# Minibinder recognition of a bifunctional DNA primase/polymerase

The target was a bifunctional DNA primase/polymerase from Actinospicaceae, possibly a single domain of it: MTDTQRGANGRIVRSTGGWGRTDGHHAAEVPGPAAQAAIGYAERLGWPLAPGYAVDGEICDCGAKQCPDYGAHPVPGAWRLASCATPTLVRVVWRMCTEAPVLAVLGRPVPGACRLGAVRAPALVGVAALEQLSKRSAMEGPAVDGHGRITFLVDLGIGPEALEEAEADFARWQRAGLDLSVLGGPERLDYVPLPTPGHTGRAGVVWATPPAAGRALPPLAAVVEVIDRAVRSTYPGLWRTVHAKTA

The starting design was a 67-residue minibinder: MPTKAEFRAAIESLFRAIEDLDPDERAALEGFLDGLREFVDSIPRPSDGTEDFDNFAAKLVEDARRR

Modelled complex:
């Protein structure tokens, strides 16, 4: 069932685009907390969104014993929502998936990025990278913390070159045992969980660095450089091993 | 408990929201619903063997109607 009645201490219809039409009697439509978050993300950021599976502790609610996309995959069919990123669509979707965590869908043009992408790092490397980015505010962008990872939102750019280089670099890191990933490439749809009411603590994610409306996202190449320095400071032996291969 | 009138109003509100969607938004929603249907249809077991999937499917249908 839904939270429609419990939220009735509510606001008269607020004009937030199309859902407050002039010819309607729409006063009973107060979105629940997760839906309000999804609508807010769509309005503020203009990112395509999908409803996801919840995570309970370290177990994804999809039912798989070893979920390969732990904490970062949509309910079935939701990948098709990536074609449209509007608050009106999001409002309808979250009426159907009332308490679903919000996922950002990567790989598409958005305000502030030619193509929305992400760099996902293990927590220790991610924390070191956050510290370095905080000293260079021009390169600071949104980052989520959760599920043992820090995920940095980035601009993948127009051409394929930065993405291809980053993927090649991160493949070397992965072969060396360091779980670094670039997300948002054309091979498949990728998703990043966003902080959502009801999905907090170890069951969800929080903003390590919150997004700012109207701010351009940092370029992928800049974040990859910061990650390289973070790996050097965190795992200097591994860093030398990987870089010796290129000398 | 919602009254009969409150329930009817909620259903009408959902249908009006769907009517507010432009063609691109409607296509995206239809794609999502088609994907959900394909997933449910792909489950190999009868409903008597997988109650969690049956409850999920029923919930999706009910949500599409009124929520």
């Amino acid at each position: 069932m839904t939270d429609t009645q419990r939220g009735a201490n509510g606001r008269i219809v607020r004009s937030t685009g199309g859902w407050g039409r002039t010819d309607g009697h729409h006063a009973a439509e107060v979105p629940g907390p997760a839906a309000q978050a999804a609508i807010g993300y769509a309005e503020r950021l203009g990112w395509p969104l999908a409803p996801g599976y919840a995570v309970d502790g370290e177990i994804c609610d999809c039912g798989a014993k070893q979920c390969p996309d732990y904490g970062a995959h949509p309910v079935p069919g939701a990948w098709r929502l990536a074609s449209c990123a509007t608050p009106t669509l999001v409002r309808v979707v979250w009426r159907m998936c009332t308490e679903a965590p919000v996922l950002a869908v990567l790989g598409r043009p958005v305000p502030g990025a030619c193509r929305l992408g992400a760099v996902r790092a293990p927590a220790l490397v991610g924390v070191a990278a956050l510290e370095q980015l905080s000293k260079r505010s021009a390169m600071e962008g949104p980052a989520v913390d959760g599920h043992g990872r820090i995920t940095f939102l980035v601009d993948l750019g127009i051409g394929p070159e930065a993405l291809e280089e980053a993927e090649a670099d991160f493949a070397r890191w992965q072969r060396a045992g360091l779980d670094l990933s670039v997300l948002g490439g054309p091979e498949r749809l990728d998703y990043v969980p966003l902080p959502t009411p009801g999905h907090t603590g170890r069951a969800g994610v929080v903003w390590a660095t919150p997004p700012a409306a109207g701010r351009a996202l940092p370029p992928l190449a800049a974040v990859v450089e910061v990650i390289d320095r973070a790996v050097r400071s965190t795992y200097p032996g591994l860093w030398r091993t990987v870089h010796a291969k290129t000398a | 408990m919602p009254t009969k009138a409150e329930f009817r109003a909620a259903i009408e509100s959902l249908f009006r929201a769907i009517e507010d969607l432009d063609p691109d938004e409607r296509a995206a929603l239809e794609g999502f619903l088609d994907g959900l249907r394909e997933f449910v249809d792909s489950i190999p077991r009868p409903s008597d063997g997988t109650e969690d999937f049956d409850n999920f499917a029923a919930k999706l249908v009910e949500d599409a109607r009124r929520r």

The site combined a largely hydrophobic surface, including target Pro76, Leu81, Leu89, Val92 and Met96, with polar groups from target Arg80, Thr86 and Arg95. The binder's second helix made most of the contacts, while its first helix reached target Arg95. All structures and binding outcomes described here were computed, and none was measured. Each variant was made by mutating the running best, initially the starting design, and was compared with it.

## p.Asp34Ala and p.Phe39Met

Both mutations lay in the binder's second helix, where Asp34 grazed target Arg80 and Phe39 rested on target Pro76. The pair was predicted to impair binding severely, with no reliable docking. Aromatic rings stack well against proline, which flexible methionine may have failed to mimic, although the lost charge could also have mattered.

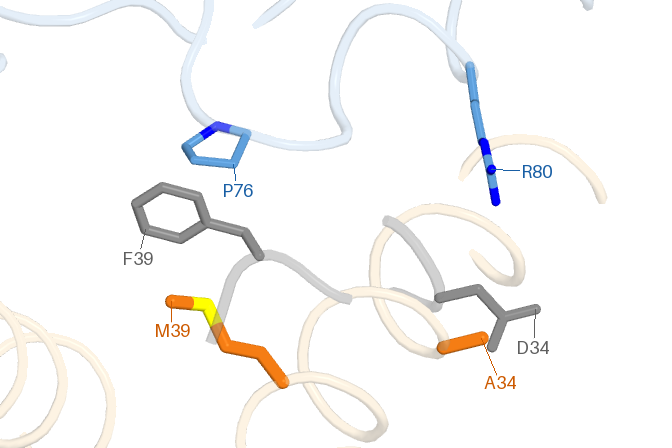
p.Phe39Met and p.Asp34Ala superposed on the earlier pose by target Pro76 and Arg80, with old side chains gray, new ones orange and target residues blue. Each close-up shows one of several predicted models, with close polar atoms joined by dashes; the description keeps to bonds found in a majority of the models.

## p.Glu25Gln, p.Gly31Ser and p.Arg67Glu

In the binder's second helix, Glu25 lay against target Cys84, Thr86, Thr88 and Leu89 and hydrogen-bonded to Thr86, while the Gly31 backbone bonded to target Arg80. The binder's terminal Arg67 had no lasting partner. This variant was predicted to be strongly deleterious, and its placement was uncertain. Serine may have crowded a close backbone approach, but no mutation was isolated.

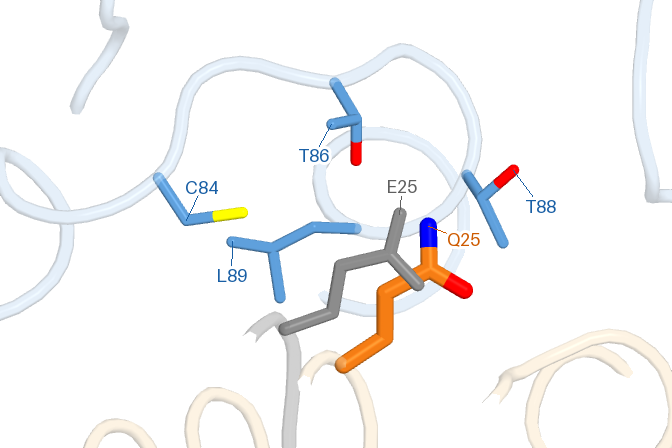
p.Glu25Gln superposed on the earlier pose by target Cys84, Thr86, Thr88 and Leu89.

## p.Ser13Ala and p.Glu25Asp

Ser13, in the binder's first helix, hydrogen-bonded to target Arg95 through both side chain and backbone, and Glu25 bonded to target Thr86. Together the mutations were predicted to impair binding greatly. No dependable complex emerged. Removing a hydroxyl while shortening an acid may have weakened two polar attachments at once.

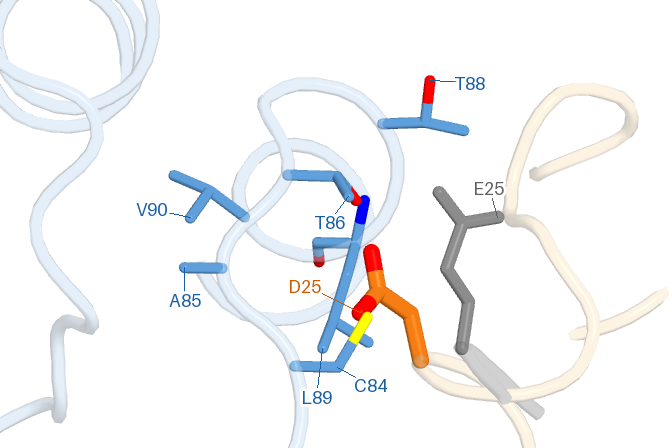
p.Glu25Asp superposed on the earlier pose by target Cys84, Thr86, Thr88 and Leu89.

## p.Glu19Leu and p.Glu25Leu

Two binder acids became hydrophobic: Glu19, a loop residue without a steady partner, and Glu25, beside target Thr86 and Leu89. The change was predicted to be highly deleterious, leaving the binding mode unresolved. Leucine might suit the neighboring target leucine, but it offers nothing to threonine hydroxyls.

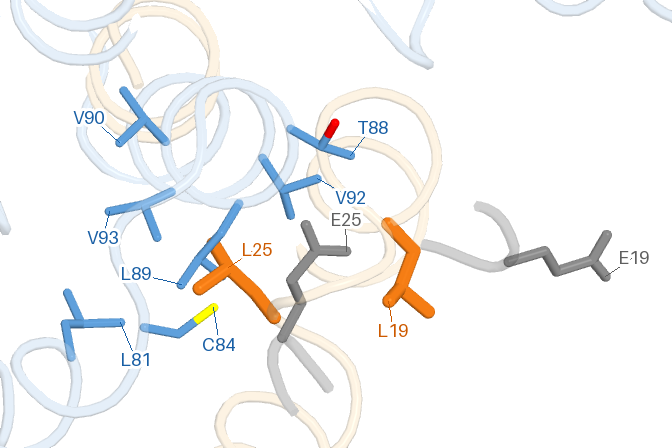
p.Glu25Leu and p.Glu19Leu superposed on the earlier pose, with target Cys84, Thr88, Leu89 and Val92.

## p.Pro2Tyr, p.Leu14Arg and p.Ala28Pro

Binder Pro2 made no regular contact, Leu14 in the first helix leaned on target Arg95, and Ala28 in the second skimmed target Arg80, Leu81, Ser83, Cys84 and Leu89. The trio was predicted to impair binding sharply and gave no trustworthy pose. Arginine could have repelled target Arg95, and proline could have distorted the main binding helix.

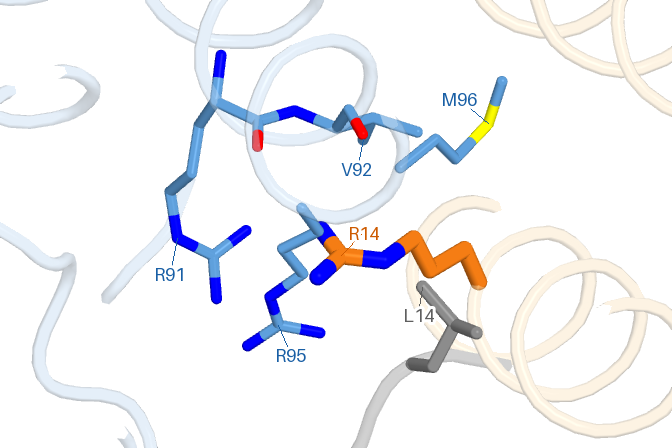
p.Leu14Arg superposed on the earlier pose by target Arg91, Val92, Arg95 and Met96.

## p.Met1Ile, p.Glu25Gln and p.Glu38Ala

The binder's Met1 had no steady contact, Glu25 bonded to target Thr86, and Glu38 in the second helix formed a salt bridge with target Arg80. These mutations were predicted to be severely deleterious, and docking was unreliable. Alanine cannot form that bridge, a plausible cost, though Gln25 was common to this variant and an earlier unfavorable one.

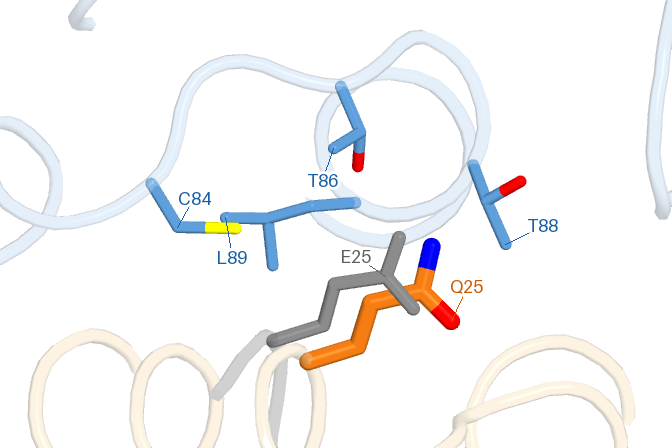
p.Glu25Gln superposed on the earlier pose by target Cys84, Thr86, Thr88 and Leu89.

## p.Glu51Ala and p.Leu60Phe

Neither binder residue, Glu51 in a loop or Leu60 in the third helix, touched the target consistently. The pair was predicted to improve binding and became the running best. Ala51 remained unengaged and Phe60 only brushed target Met96, but the pose shifted. Binder Phe56 now met target Tyr53 and Val75, and binder Lys59 formed a salt bridge with target Asp61. The benefit probably came from recruiting the third helix, though either mutation could have prompted the move.

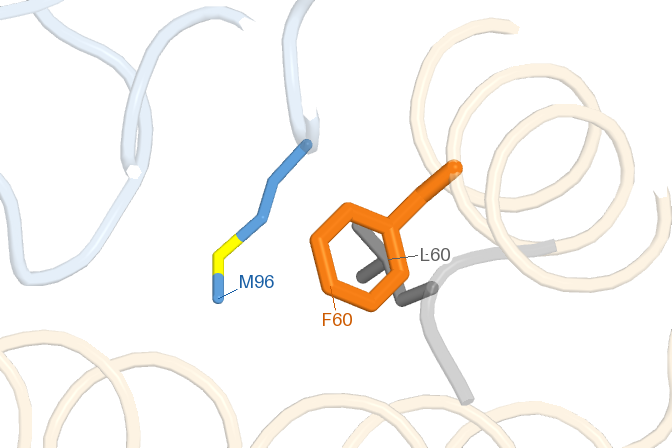
p.Leu60Phe beside target Met96.

## p.Leu14Phe and p.Gly35Asp

Binder Leu14 now sat against target Met96, while Gly35 in the second helix lightly touched target Pro76, Gly77 and Arg80. The variant was predicted to impair binding greatly and could not be placed with confidence. Both mutations added bulk, which this particular design may have been unable to accommodate.

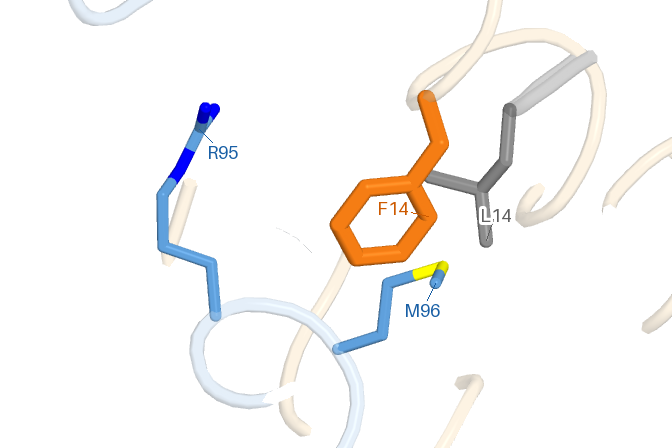
p.Leu14Phe with target Arg95 and Met96.

## p.Glu25Lys and p.Asp34Ser

Binder Glu25 still bonded to target Thr86, and Asp34 still grazed target Arg80. Replacing both was predicted to be strongly deleterious, with no settled binding mode. The binder's second helix became more positive, which probably suited an arginine-bearing surface poorly.

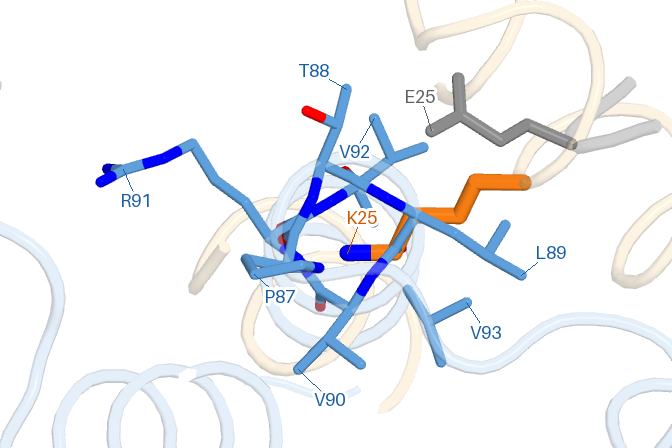
p.Glu25Lys superposed on the earlier pose by target Thr88, Leu89, Arg91 and Val92.

## p.Asn55Arg and p.Asp63Ser

In the binder's third helix, Asn55 touched target Asp61 and Asp63 hydrogen-bonded to target Thr98. These mutations were predicted to be beneficial, and both were carried forward. Arg55 formed salt bridges with target Asp56 and Asp61 and lay against target Ile59. Ser63 kept the bond to target Thr98, nestled against target Met96 and bonded to its backbone. Binder Phe32 also reached target Cys97. Charge complementarity with the acidic loop probably helped, but the serine may have contributed too.

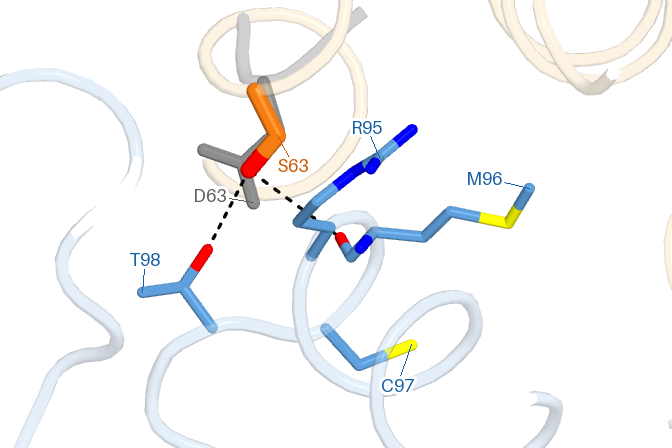
p.Asp63Ser with target Arg95, Met96, Cys97 and Thr98.

## p.Leu14Phe, p.Asp20Gly and p.Phe39His

Binder Leu14 contacted target Met96, loop residue Asp20 lacked a steady partner, and Phe39 covered target Pro76. The combination was predicted to improve binding and became the running best. Phe14 and His39 kept those same partners, and Gly20 just reached target Thr88. Phenylalanine pairs well with methionine, and histidine preserves a flat ring against proline, but such similar contacts did not explain the gain. The earlier setback involving p.Leu14Phe evidently depended on context.

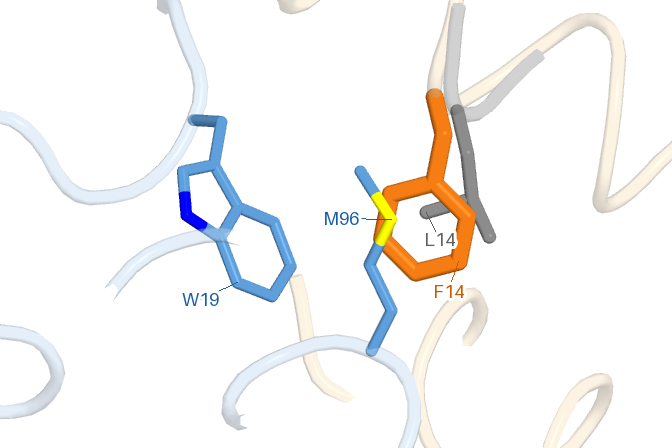
p.Leu14Phe with target Trp19 and Met96.

## p.Ala17Leu and p.Gly35Asp

Ala17, in the binder's first helix, had no stable contact, and Gly35 skimmed target Pro76, Gly77 and Arg80. The pair was predicted to be neutral and was not retained. Leu17 reached target Val92, while Asp35 lay against target Gly77, hydrogen-bonded to target Trp79 and formed a salt bridge with target Arg80. Binder Phe32 gained target Met96. However, binder Gly31 and Glu38 lost their bonds to that arginine, and binder Leu21 left target Thr88. The new interactions apparently just replaced old ones.

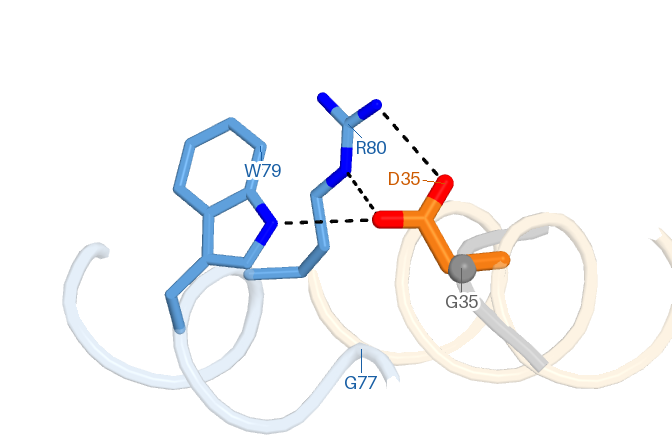
p.Gly35Asp with target Gly77, Trp79 and Arg80.

## p.Ala17Leu and p.Asp54Tyr

Binder Ala17 made no steady contact, and Asp54, in the loop before the third helix, lightly touched target Asp61. This variant was predicted to impair binding severely. Neither new side chain engaged the target consistently, so contacts offered little explanation. Since Leu17 had just been tolerated, suspicion fell on Tyr54, which may have removed an aspartate cap from the start of the helix.

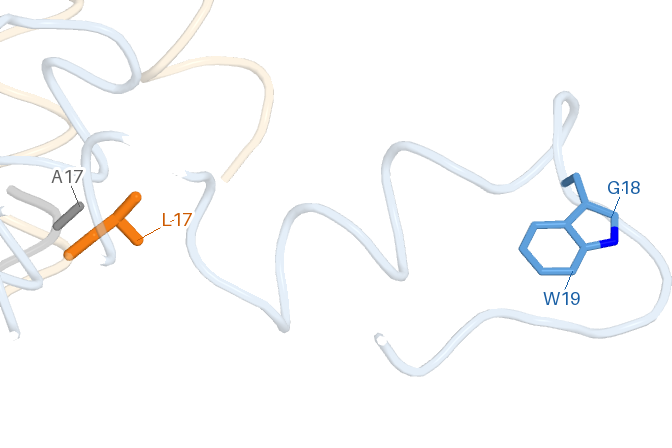
p.Ala17Leu with target Gly18 and Trp19.

## p.Thr50Gly and p.Asp52Ala

Both residues lay in the same binder loop, without persistent target partners. Their replacement was predicted to be neutral, and the running best stood. Gly50 remained unengaged, while Ala52 brushed target Tyr53, Asp61, Cys62 and Gly63. Such glancing contacts were probably too slight to matter.

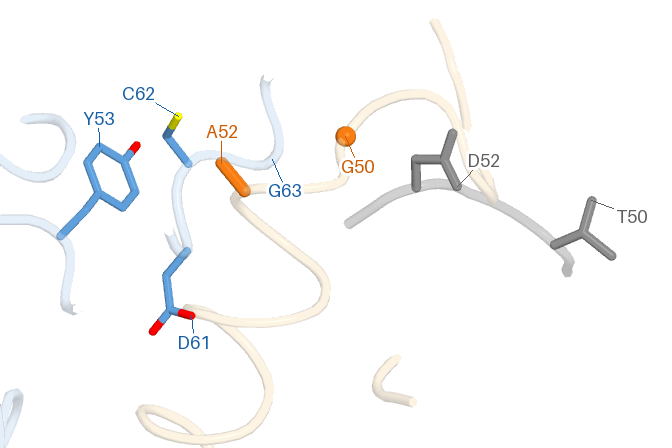
p.Asp52Ala and p.Thr50Gly by target Tyr53, Asp61, Cys62 and Gly63, with the old binder superposed on the new pose.

## p.Ala17Leu, p.Glu25Asp and p.Thr50Gly

Binder Ala17 and Thr50 had no regular partners, whereas Glu25 spanned target Cys84, Thr86, Thr88 and Leu89. The set was predicted to leave binding essentially unchanged and was not adopted. Leu17 and Gly50 found no partners, and Asp25 kept only target Leu89. Binder Leu21 lost target Thr88 and binder Leu29 lost target Met96, while binder Phe32 gained that methionine and the binder's Ser63 backbone bonded to target Arg95. The hydrogen bond to target Thr86 was thus dispensable here, perhaps because the third helix now shared the load.

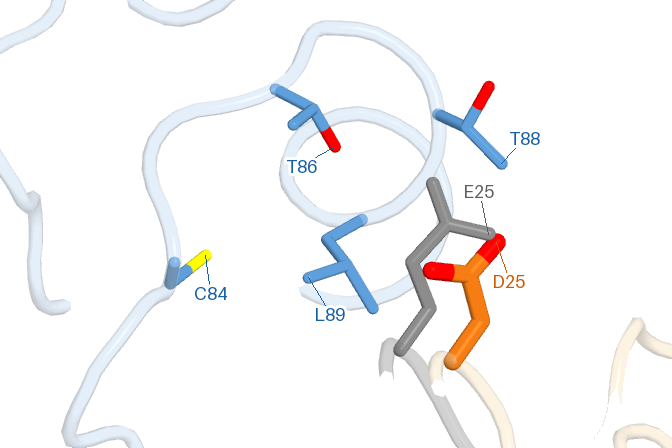
p.Glu25Asp with target Cys84, Thr86, Thr88 and Leu89.

## p.Glu19Ala and p.Phe32Leu

Binder Glu19 lacked a lasting contact, while Phe32, central to the second helix, packed against target Val75, Gly77, Ala78, Leu81 and Cys97. The pair was predicted to be deleterious and was set aside. Ala19 stayed unengaged, and Leu32 retained only target Gly77 and Leu81. The pose shifted: binder Arg67 reached target Arg95, but binder Leu21 lost target Thr88, and binder Glu25 lost target Cys84 and its bond to target Thr86. The smaller leucine probably underfilled the ring's pocket.

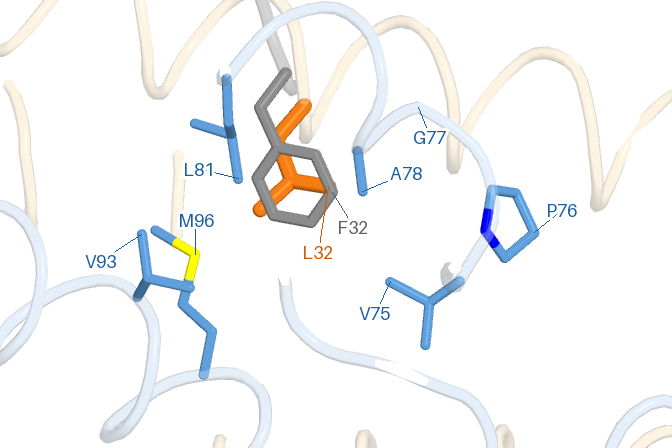
p.Phe32Leu with target Val75, Gly77, Ala78, Leu81 and Met96.

## The resulting design and the target's preferences

The overall best carried p.Leu14Phe, p.Asp20Gly, p.Phe39His, p.Glu51Ala, p.Asn55Arg, p.Leu60Phe and p.Asp63Ser. It had a confidently modelled interface and was predicted to improve binding greatly over the starting design.

Its sequence was: MPTKAEFRAAIESFFRAIEGLDPDERAALEGFLDGLREHVDSIPRPSDGTADFDRFAAKFVESARRR

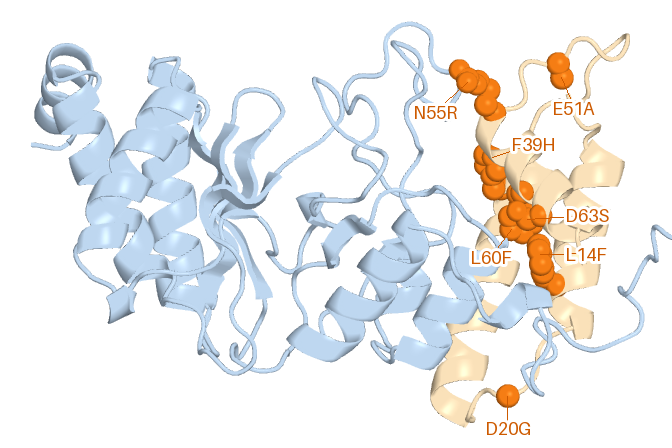
The final complex, with the target pale blue, the binder pale orange and side chains differing from the start as orange spheres.

The predictions favored a hydrophobic center, with a large aromatic at binder position 32 against target Val75, Ala78 and Leu81. Binder Phe14, Leu29, Leu33 and Phe60 surrounded target Met96, while binder Leu36 and a ring at position 39 covered target Pro76.

Around that center, they favored matched charges. Binder Gly31 and Glu38 held target Arg80, and an acid at position 25, with glutamate making the fuller contacts, faced target Thr86 and Leu89. In the binder's third helix, basic Arg55 and Lys59 addressed target Asp56, Asp61 and Glu99, aromatic Phe56 met target Tyr53, and small, polar Ser63 reached the target's Met96 backbone.

The predictions disfavored variants that stripped acids from the second helix, placed proline within it, shrank Phe32, or introduced arginine at position 14 or tyrosine at 54. Because every mutation came with others, these preferences remained inferences, and some changed with the surrounding design.